Side-chain changes in a nanobody designed against a YbgC/FadM thioesterase

The target is a YbgC/FadM family acyl-CoA thioesterase from Campylobacterales.

Target sequence: MNIRVYYEDTDAGGIVYHTKYINFCERARSDIFFNNGMMPGIGEKSGFVVRKINADFLGSAKLGDLLTVKNTLLQLKRSSAILLQEIYREKEKLFGMEIVLVYMENGRVSRIPEKFRTLFSTTEE

Starting nanobody, numbered sequentially and not by an antibody scheme: QLQLVESGGGLVQAGGSMRLSCAASRNVDIYWMGWHRQAPGKQRELVAKIIGDLTNYADSVKGRFTISRDNTKNTVYLQMNSLKVEDTAVYYCAAIVKGLYNRYWGQGTQVTVSS

This is the structural model for those sequences.
């Protein structure tokens, strides 16, 4: 996924504000579903919730930069998945995070639907 | 300081078989492991990956290549059968380790398939 940095993404110093990297990663996760004609849930009150994020801020992006977000499946269990999400400017890694997702249905932890398990396990490199 | 050490490459005749190995230099909890290859003048491409019990393969190697992991070792294998000249490339092992937020790469091993 490619993301252009616009004014709305930068702080007063002209640098992307650190929370924006997490937002860029969220867009990239959603695009896994959207680019395959899916929504990230089935019906109402079902979908993934974020359980945990561990992140490294390695470099800074600025106005006009073209960023690439890479998604890598690290673990797929019955009701949870772990992704590595990385943000690059060309070959330079600016940000990395491990994110734990849990599938919820009607307020309860539930098995990830088979179509989403297939979607996560498919090679996108 | 984690290192991935590839072994098993070399020269093989078309139709033959070869097994690549990739060992991690430390006892680590590996989330993801994969093999990439790069032929001359081409971009590096993912060949196979293993994530727990999940395996996936590039279409060009499906049915011919098998990725496996020794659960008691930090070692991953790529069994390559029915090799073709088109499989000639430098093969790179890659891994993602729990808690390190990084993809680690091996040095690469040359596989050459002669007709």
């Amino acid at each position: 996924m490619n993301i252009r940095v616009y004014y709305e993404d930068t702080d007063a110093g002209g640098i992307v504000y650190h929370t924006k990297y997490i937002n860029f990663c969220e867009r990239a996760r959603s695009d896994i579903f959207f680019n395959n004609g899916m929504m990230p849930g089935i019906g109402e009150k079902s979908g993934f919730v974020v359980r945990k994020i561990n992140a490294d801020f390695l470099g800074s992006a600025k106005l006009g930069d073209l960023l690439t977000v890479k998604n890598t499946l690290l673990q797929l269990k019955r009701s949870s998945a772990i992704l590595l999400q990385e943000i690059y400017r060309e070959k330079e890694k600016l940000f990395g995070m491990e994110i734990v997702l849990v599938y919820m249905e009607n307020g309860r932890v539930s098995r990830i639907p088979e179509k989403f398990r297939t979607l996560f396990s498919t090679t996108e490199e | 300081q984690l290192q991935l050490v590839e072994s098993g490459g070399g020269l093989v005749q078309a139709g033959g078989s070869m097994r690549l190995s990739c060992a991690a230099s430390r006892n680590v909890d590996i989330y993801w492991m994969g093999w990439h290859r790069q032929a001359p003048g081409k971009q590096r491409e993912l060949v196979a990956k293993i994530i727990g019990d999940l395996t996936n393969y590039a279409d060009s190697v499906k049915g011919r290549f098998t990725i496996s992991r020794d659960n008691t070792k930090n070692t991953v294998y790529l069994q390559m059968n029915s090799l073709k000249v088109e499989d000639t490339a430098v093969y790179y092992c890659a891994a993602i380790v729990k808690g390190l937020y990084n993809r680690y790469w091996g040095q690469g091993t040359q596989v050459t398939v002669s007709s």

Nothing here rests on a binding measurement, as every structure and outcome is predicted.

The first mutant, L54->I with L100->S, is a better predicted binder than the starting nanobody. In CDR2, I54 keeps the leucine's contact with target L76 and also reaches target S121. Position 100, in CDR3, only grazes target E98 with either side chain. A closer fit at 54 may explain the gain, but the changes are not tested separately. Both are kept in the reference, the best design so far, from which each new mutant is made and against which it is judged.

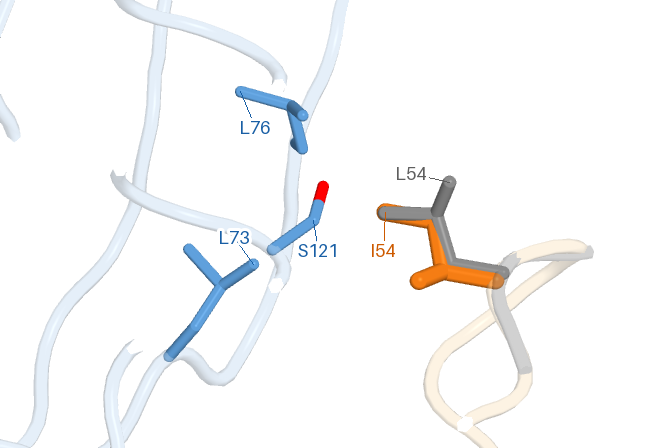
L54->I beside target L73, L76 and S121, with the old side chain gray, the new one orange and target residues blue. Each close-up shows one of several predicted models, with close polar atoms joined by dashes; the description keeps to bonds found in a majority of the models.

With I51->V, computed binding is about the same, and the reference stands. Valine meets target L73 and L74 as isoleucine does, suggesting that this CDR2 position can spare a carbon.

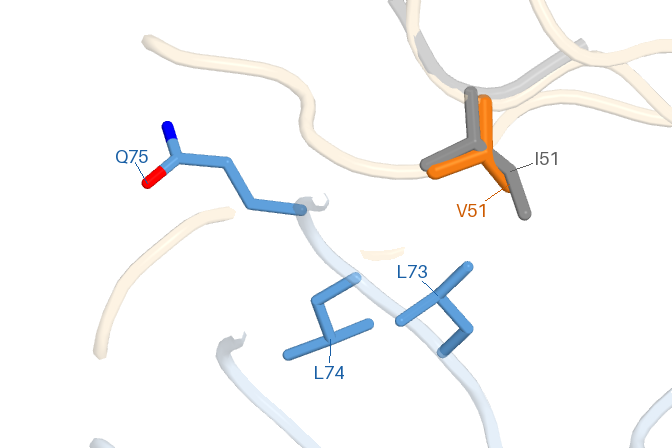
I51->V beside target L73, L74 and Q75.

The mutant carrying Y31->N and N56->F scores below the reference. In CDR1, Y31 lies against target L74 and I82, whereas the shorter, polar asparagine reaches only L74. In CDR2, F56 trades a marginal contact with target S121 for packing against T122. Poorer coverage of the hydrophobic patch is a plausible cause, although the phenylalanine may contribute.

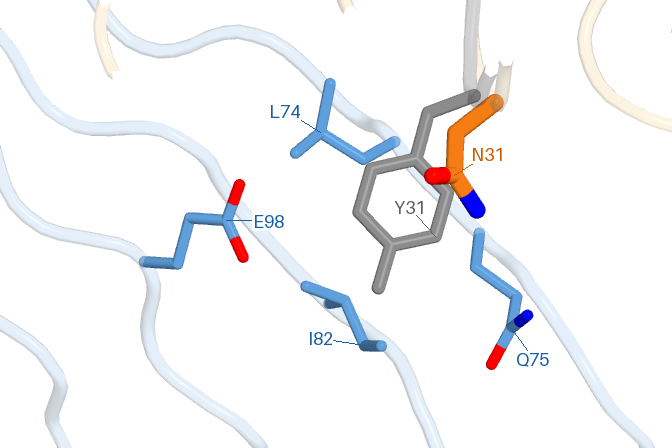
Y31->N with target L74, Q75, I82 and E98.

Combining I54->L with G99->P sends computed binding sharply down, and the nanobody can no longer be placed reliably on the target. Leucine at 54 is tolerated in the starting design, so suspicion falls on the proline. The backbone of G99 hydrogen-bonds to target E98, and proline, which is rigid and lacks an amide hydrogen, could disrupt that part of CDR3.

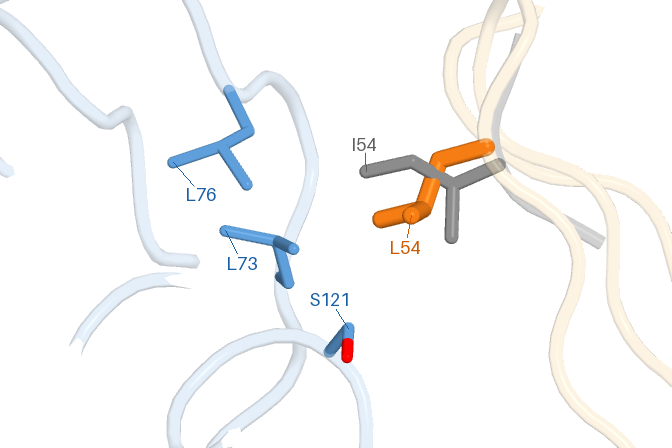
I54->L near target L73, L76 and S121.

I96->H with R103->N gives a far poorer predicted binder, with no dependable model of the complex. In the reference CDR3, I96 rests on target L74 and L84, while R103 forms a hydrogen bond to target T72 and a salt bridge to E86. Histidine adds polarity to a hydrophobic contact and asparagine removes charge and reach, so either could be responsible.

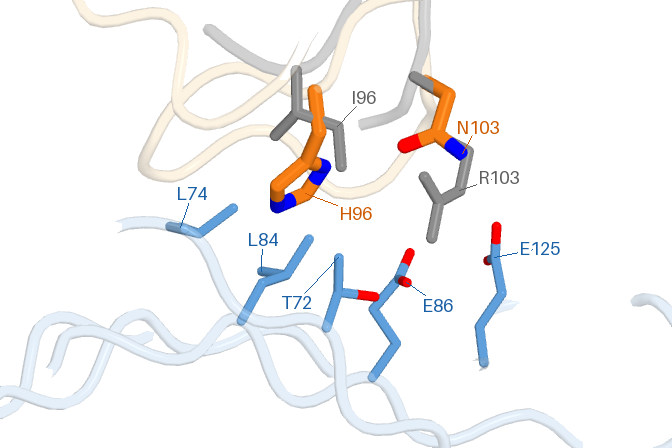
I96->H and R103->N, overlaid on the reference pose, with target T72, L74, L84 and E86.

The pair I96->E and S100->I scores far below the reference and leaves the binding geometry uncertain. S100 hardly meets target E98, and the starting design accommodates a hydrophobic residue there. The likelier problem is a carboxylate at 96, which would be costly to bury against target L74 and L84.

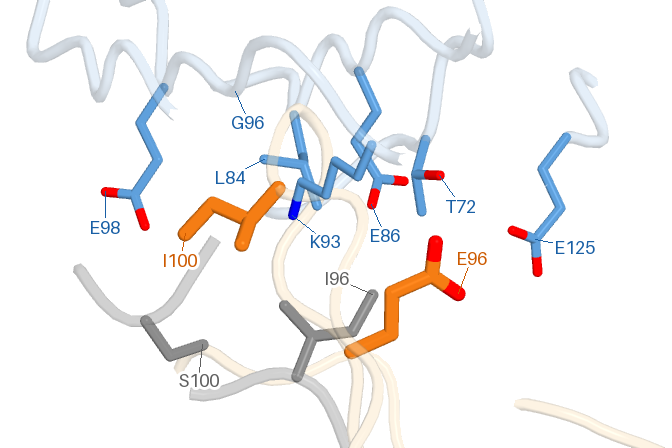
I96->E and S100->I, overlaid on the reference pose, with target T72, L84, E86 and E98.

With Y101->R, the nanobody is predicted to bind more tightly. Arginine keeps the CDR3 tyrosine's contacts with target N54, D56, M97 and E98, along with the backbone hydrogen bond to target K93. It adds a salt bridge to target D56 and a contact with L84, while binder W32 gains contacts with target T72 and E125. A long aliphatic stem with a positive tip plausibly suits this partly hydrophobic, partly acidic site. The mutant becomes the reference.

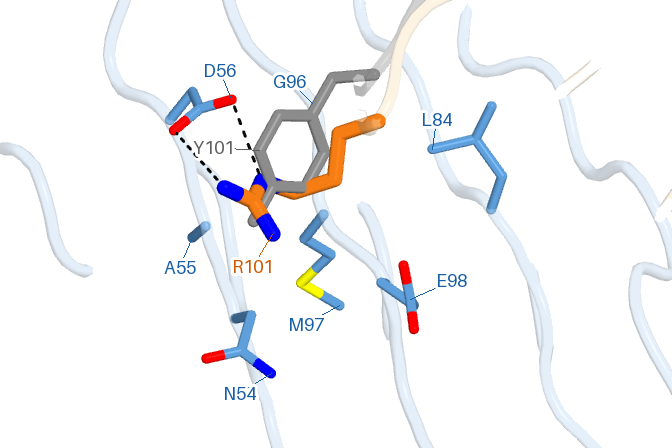
Y101->R among target N54, D56, L84, M97 and E98.

Computed binding falls steeply with I51->G and R101->D, and no trustworthy arrangement of the two chains emerges. Glycine removes the side chain that covers target L73 and L74. Aspartate gives up the salt bridge and would bring negative charge near target D56 and E98. Lost packing and repulsion may both contribute.

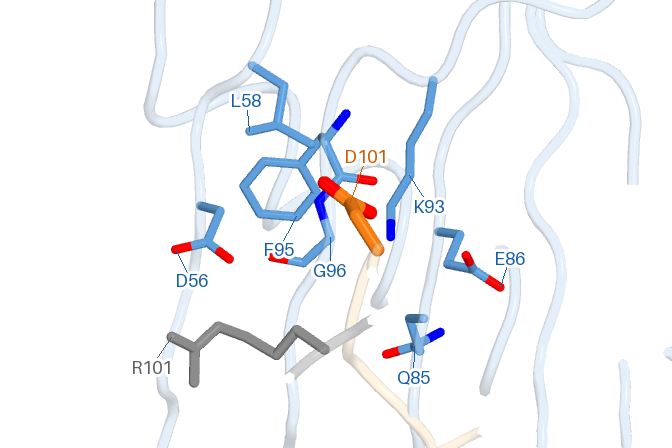
R101->D, overlaid on the reference pose, with target D56, E86, K93 and G96.

R101->W together with N102->T makes a poorer predicted binder. Tryptophan retains the arginine's neighbours and adds target A55 and G96, but a hydrogen bond replaces the salt bridge to D56. Position 102 only brushes target K93 before and after, and binder Y31 loses a contact with target Q75. The lost charge or the bulky ring may be the cost, though threonine cannot be excluded. Touching more of the target does not guarantee a better prediction.

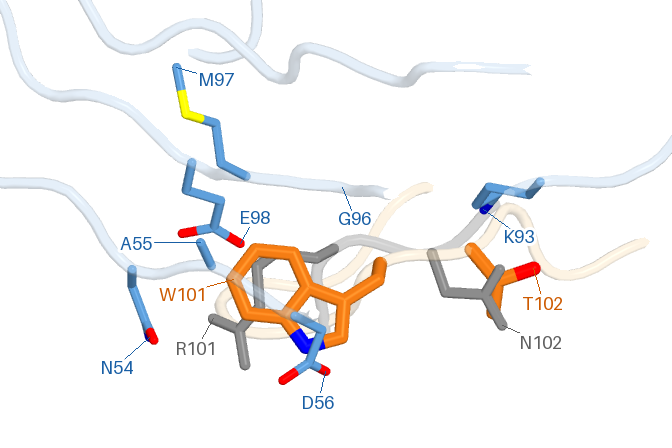
R101->W and N102->T with target A55, D56, K93, G96 and E98.

A mutant with I51->M and K98->Y is predicted to bind much more weakly, and its position on the target is unresolved. Methionine is longer and more flexible than isoleucine and may fit less well against target L73 and L74. Binder K98 has little contact with target E98, so the contacts cannot explain any effect of the tyrosine.

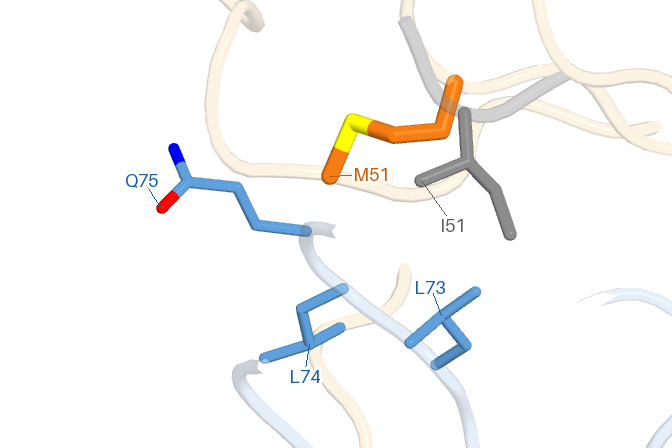
I51->M, overlaid on the reference pose, with target L73, L74 and Q75.

Y31->F paired with I96->V scores far below the reference, with no credible model of the complex. In the reference, Y31 contacts target L74, Q75 and I82, and I96 contacts target L74 and L84. The changes remove only a hydroxyl and one carbon. Packing around L74 may therefore be exacting, but the contacts do not account for so large a loss.

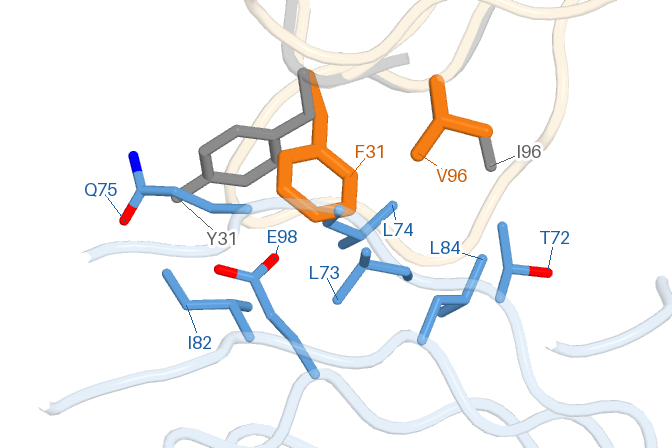
Y31->F and I96->V, overlaid on the reference pose, with target L74, Q75, I82 and L84.

When I51->V is combined with R101->L, computed binding goes up. V51 still covers target L73 and L74. L101 loses the salt bridge and the contact with target N54, but gains A55 and keeps D56, L84, M97, E98 and the backbone bond to K93. Binder G99 also loses its hydrogen bond to target E98. Since valine alone is neutral in an earlier background, leucine probably supplies the gain, perhaps because a compact hydrophobic fit matters more here than charge pairing. Both changes enter the reference.

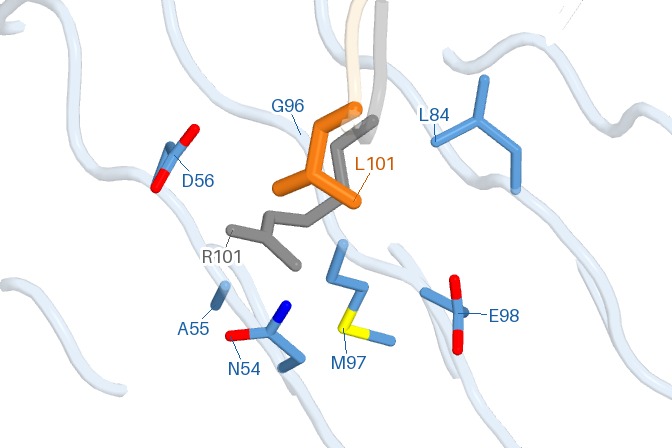
R101->L among target A55, D56, L84, M97 and E98.

The single change W32->L yields a far poorer predicted binder, whose placement is uncertain. In the reference, this CDR1 tryptophan lies against target T72 and E125. The loss can be assigned to position 32 alone, and leucine presumably lacks the broad, flat surface needed to span those residues.

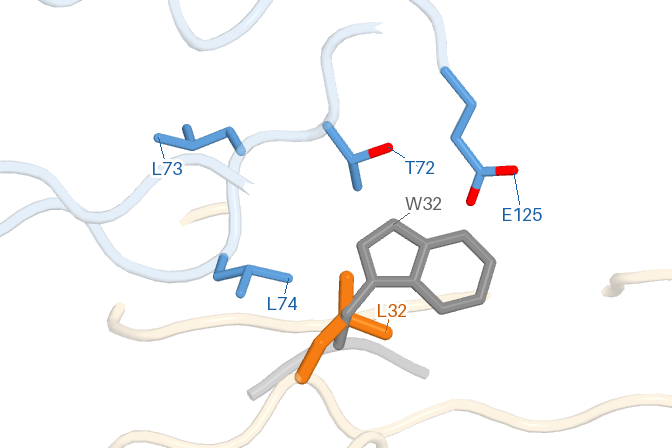
W32->L with target T72, L73, L74 and E125.

Y31->I together with W32->L also scores far below the reference, though here the complex can be modelled. I31 keeps target L74 but loses I82, L32 only skims target T72, L73 and E125, and binder V51 loses target L73. Replacing both rings with smaller aliphatic groups appears to loosen packing beyond CDR1 itself.

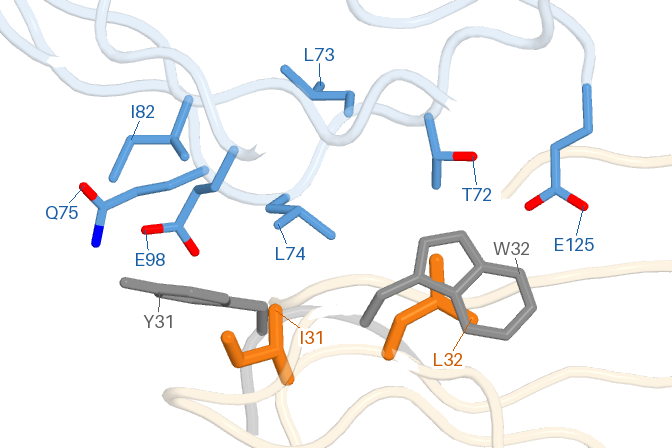
Y31->I and W32->L with target T72, L73, L74, I82 and E125.

With W32->I and K49->H, computed binding goes down greatly and the bound arrangement is in doubt. Isoleucine, like leucine, removes the ring that meets target T72 and E125, which may be explanation enough. In CDR2, histidine may also fail to reproduce the hydrogen bond from K49 to the backbone of target T123.

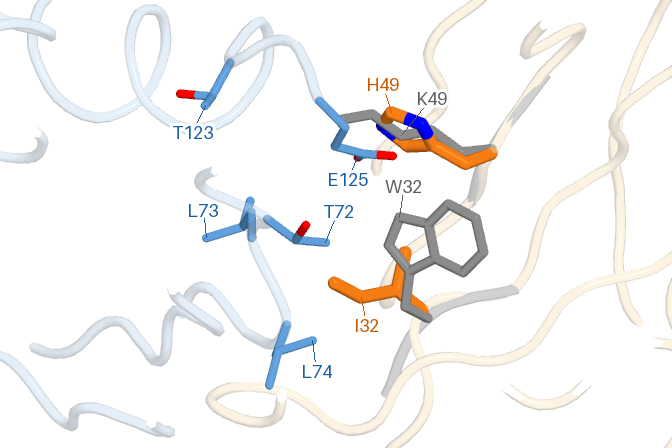
W32->I and K49->H, overlaid on the reference pose, with target T72, T123 and E125.

The R103->H mutant is predicted to bind more weakly. Arginine's hydrogen bond to target T72 and salt bridge to E86 give way to glancing contacts with target E86 and E125. Histidine is probably too short and too weakly charged to substitute, and a hydrogen bond gained between binder N102 and target K93 does not make up the difference.

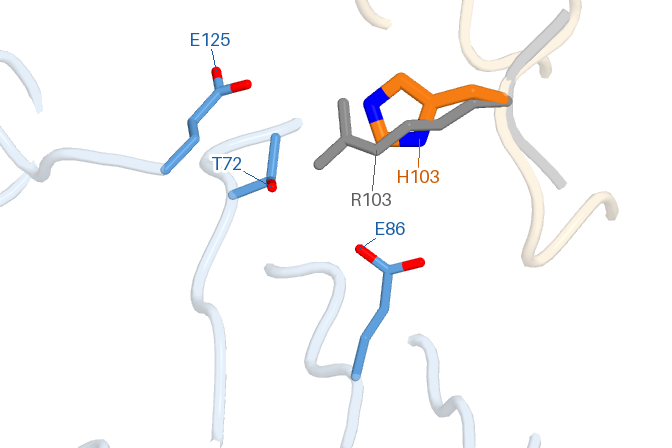
R103->H beside target T72, E86 and E125.

Y31->I with W32->K produces a much poorer predicted binder that cannot be positioned with confidence. Both CDR1 rings are gone, one from target L74 and I82 and the other from target T72 and E125. Lysine could in principle pair with E125, but that possibility does not appear to offset the lost aromatic surface.

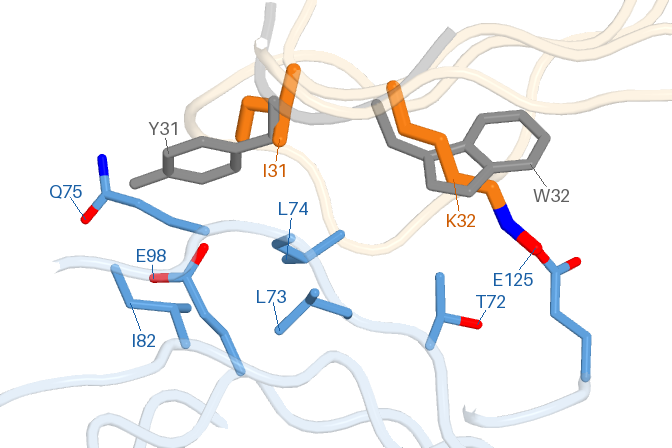
Y31->I and W32->K with target T72, L74, I82 and E125.

The best design overall is the reference formed by I51->V and R101->L. It differs from the start by I51->V, L54->I, L100->S and Y101->L and is a far better predicted binder, with an interface modelled at moderate confidence.

Final sequence: QLQLVESGGGLVQAGGSMRLSCAASRNVDIYWMGWHRQAPGKQRELVAKIVGDITNYADSVKGRFTISRDNTKNTVYLQMNSLKVEDTAVYYCAAIVKGSLNRYWGQGTQVTVSS

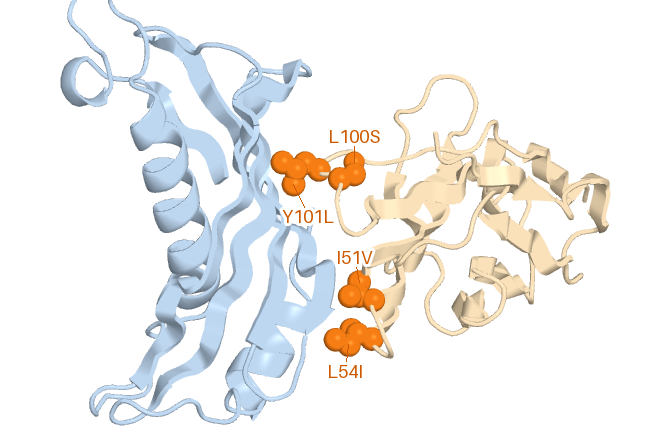
The final complex, with the target pale blue, the nanobody pale orange and side chains that differ from the start as orange spheres.

The predictions favor a binder that covers the hydrophobic strand residues L73, L74, L76, I82 and L84 of the target. On the nanobody, this means tyrosine at 31, valine or isoleucine at 51, and isoleucine at 54 and 96, although much of that evidence comes from paired changes. At binder position 101, arginine is preferred to tyrosine, and leucine appears better still. Single changes give the clearest support to the large ring of W32, against target T72 and E125, and to the long, positive R103, which bonds to target T72 and E86. Binder K49 and N56 add hydrogen bonds to the target backbone at T123 and S121.

The predictions disfavor removing the ring at binder position 32 or exchanging R103 for histidine. With less certainty about the individual cause, they also argue against smaller side chains at 31, polar or shorter ones at 96, glycine or methionine at 51, proline at 99, and aspartate or tryptophan at 101.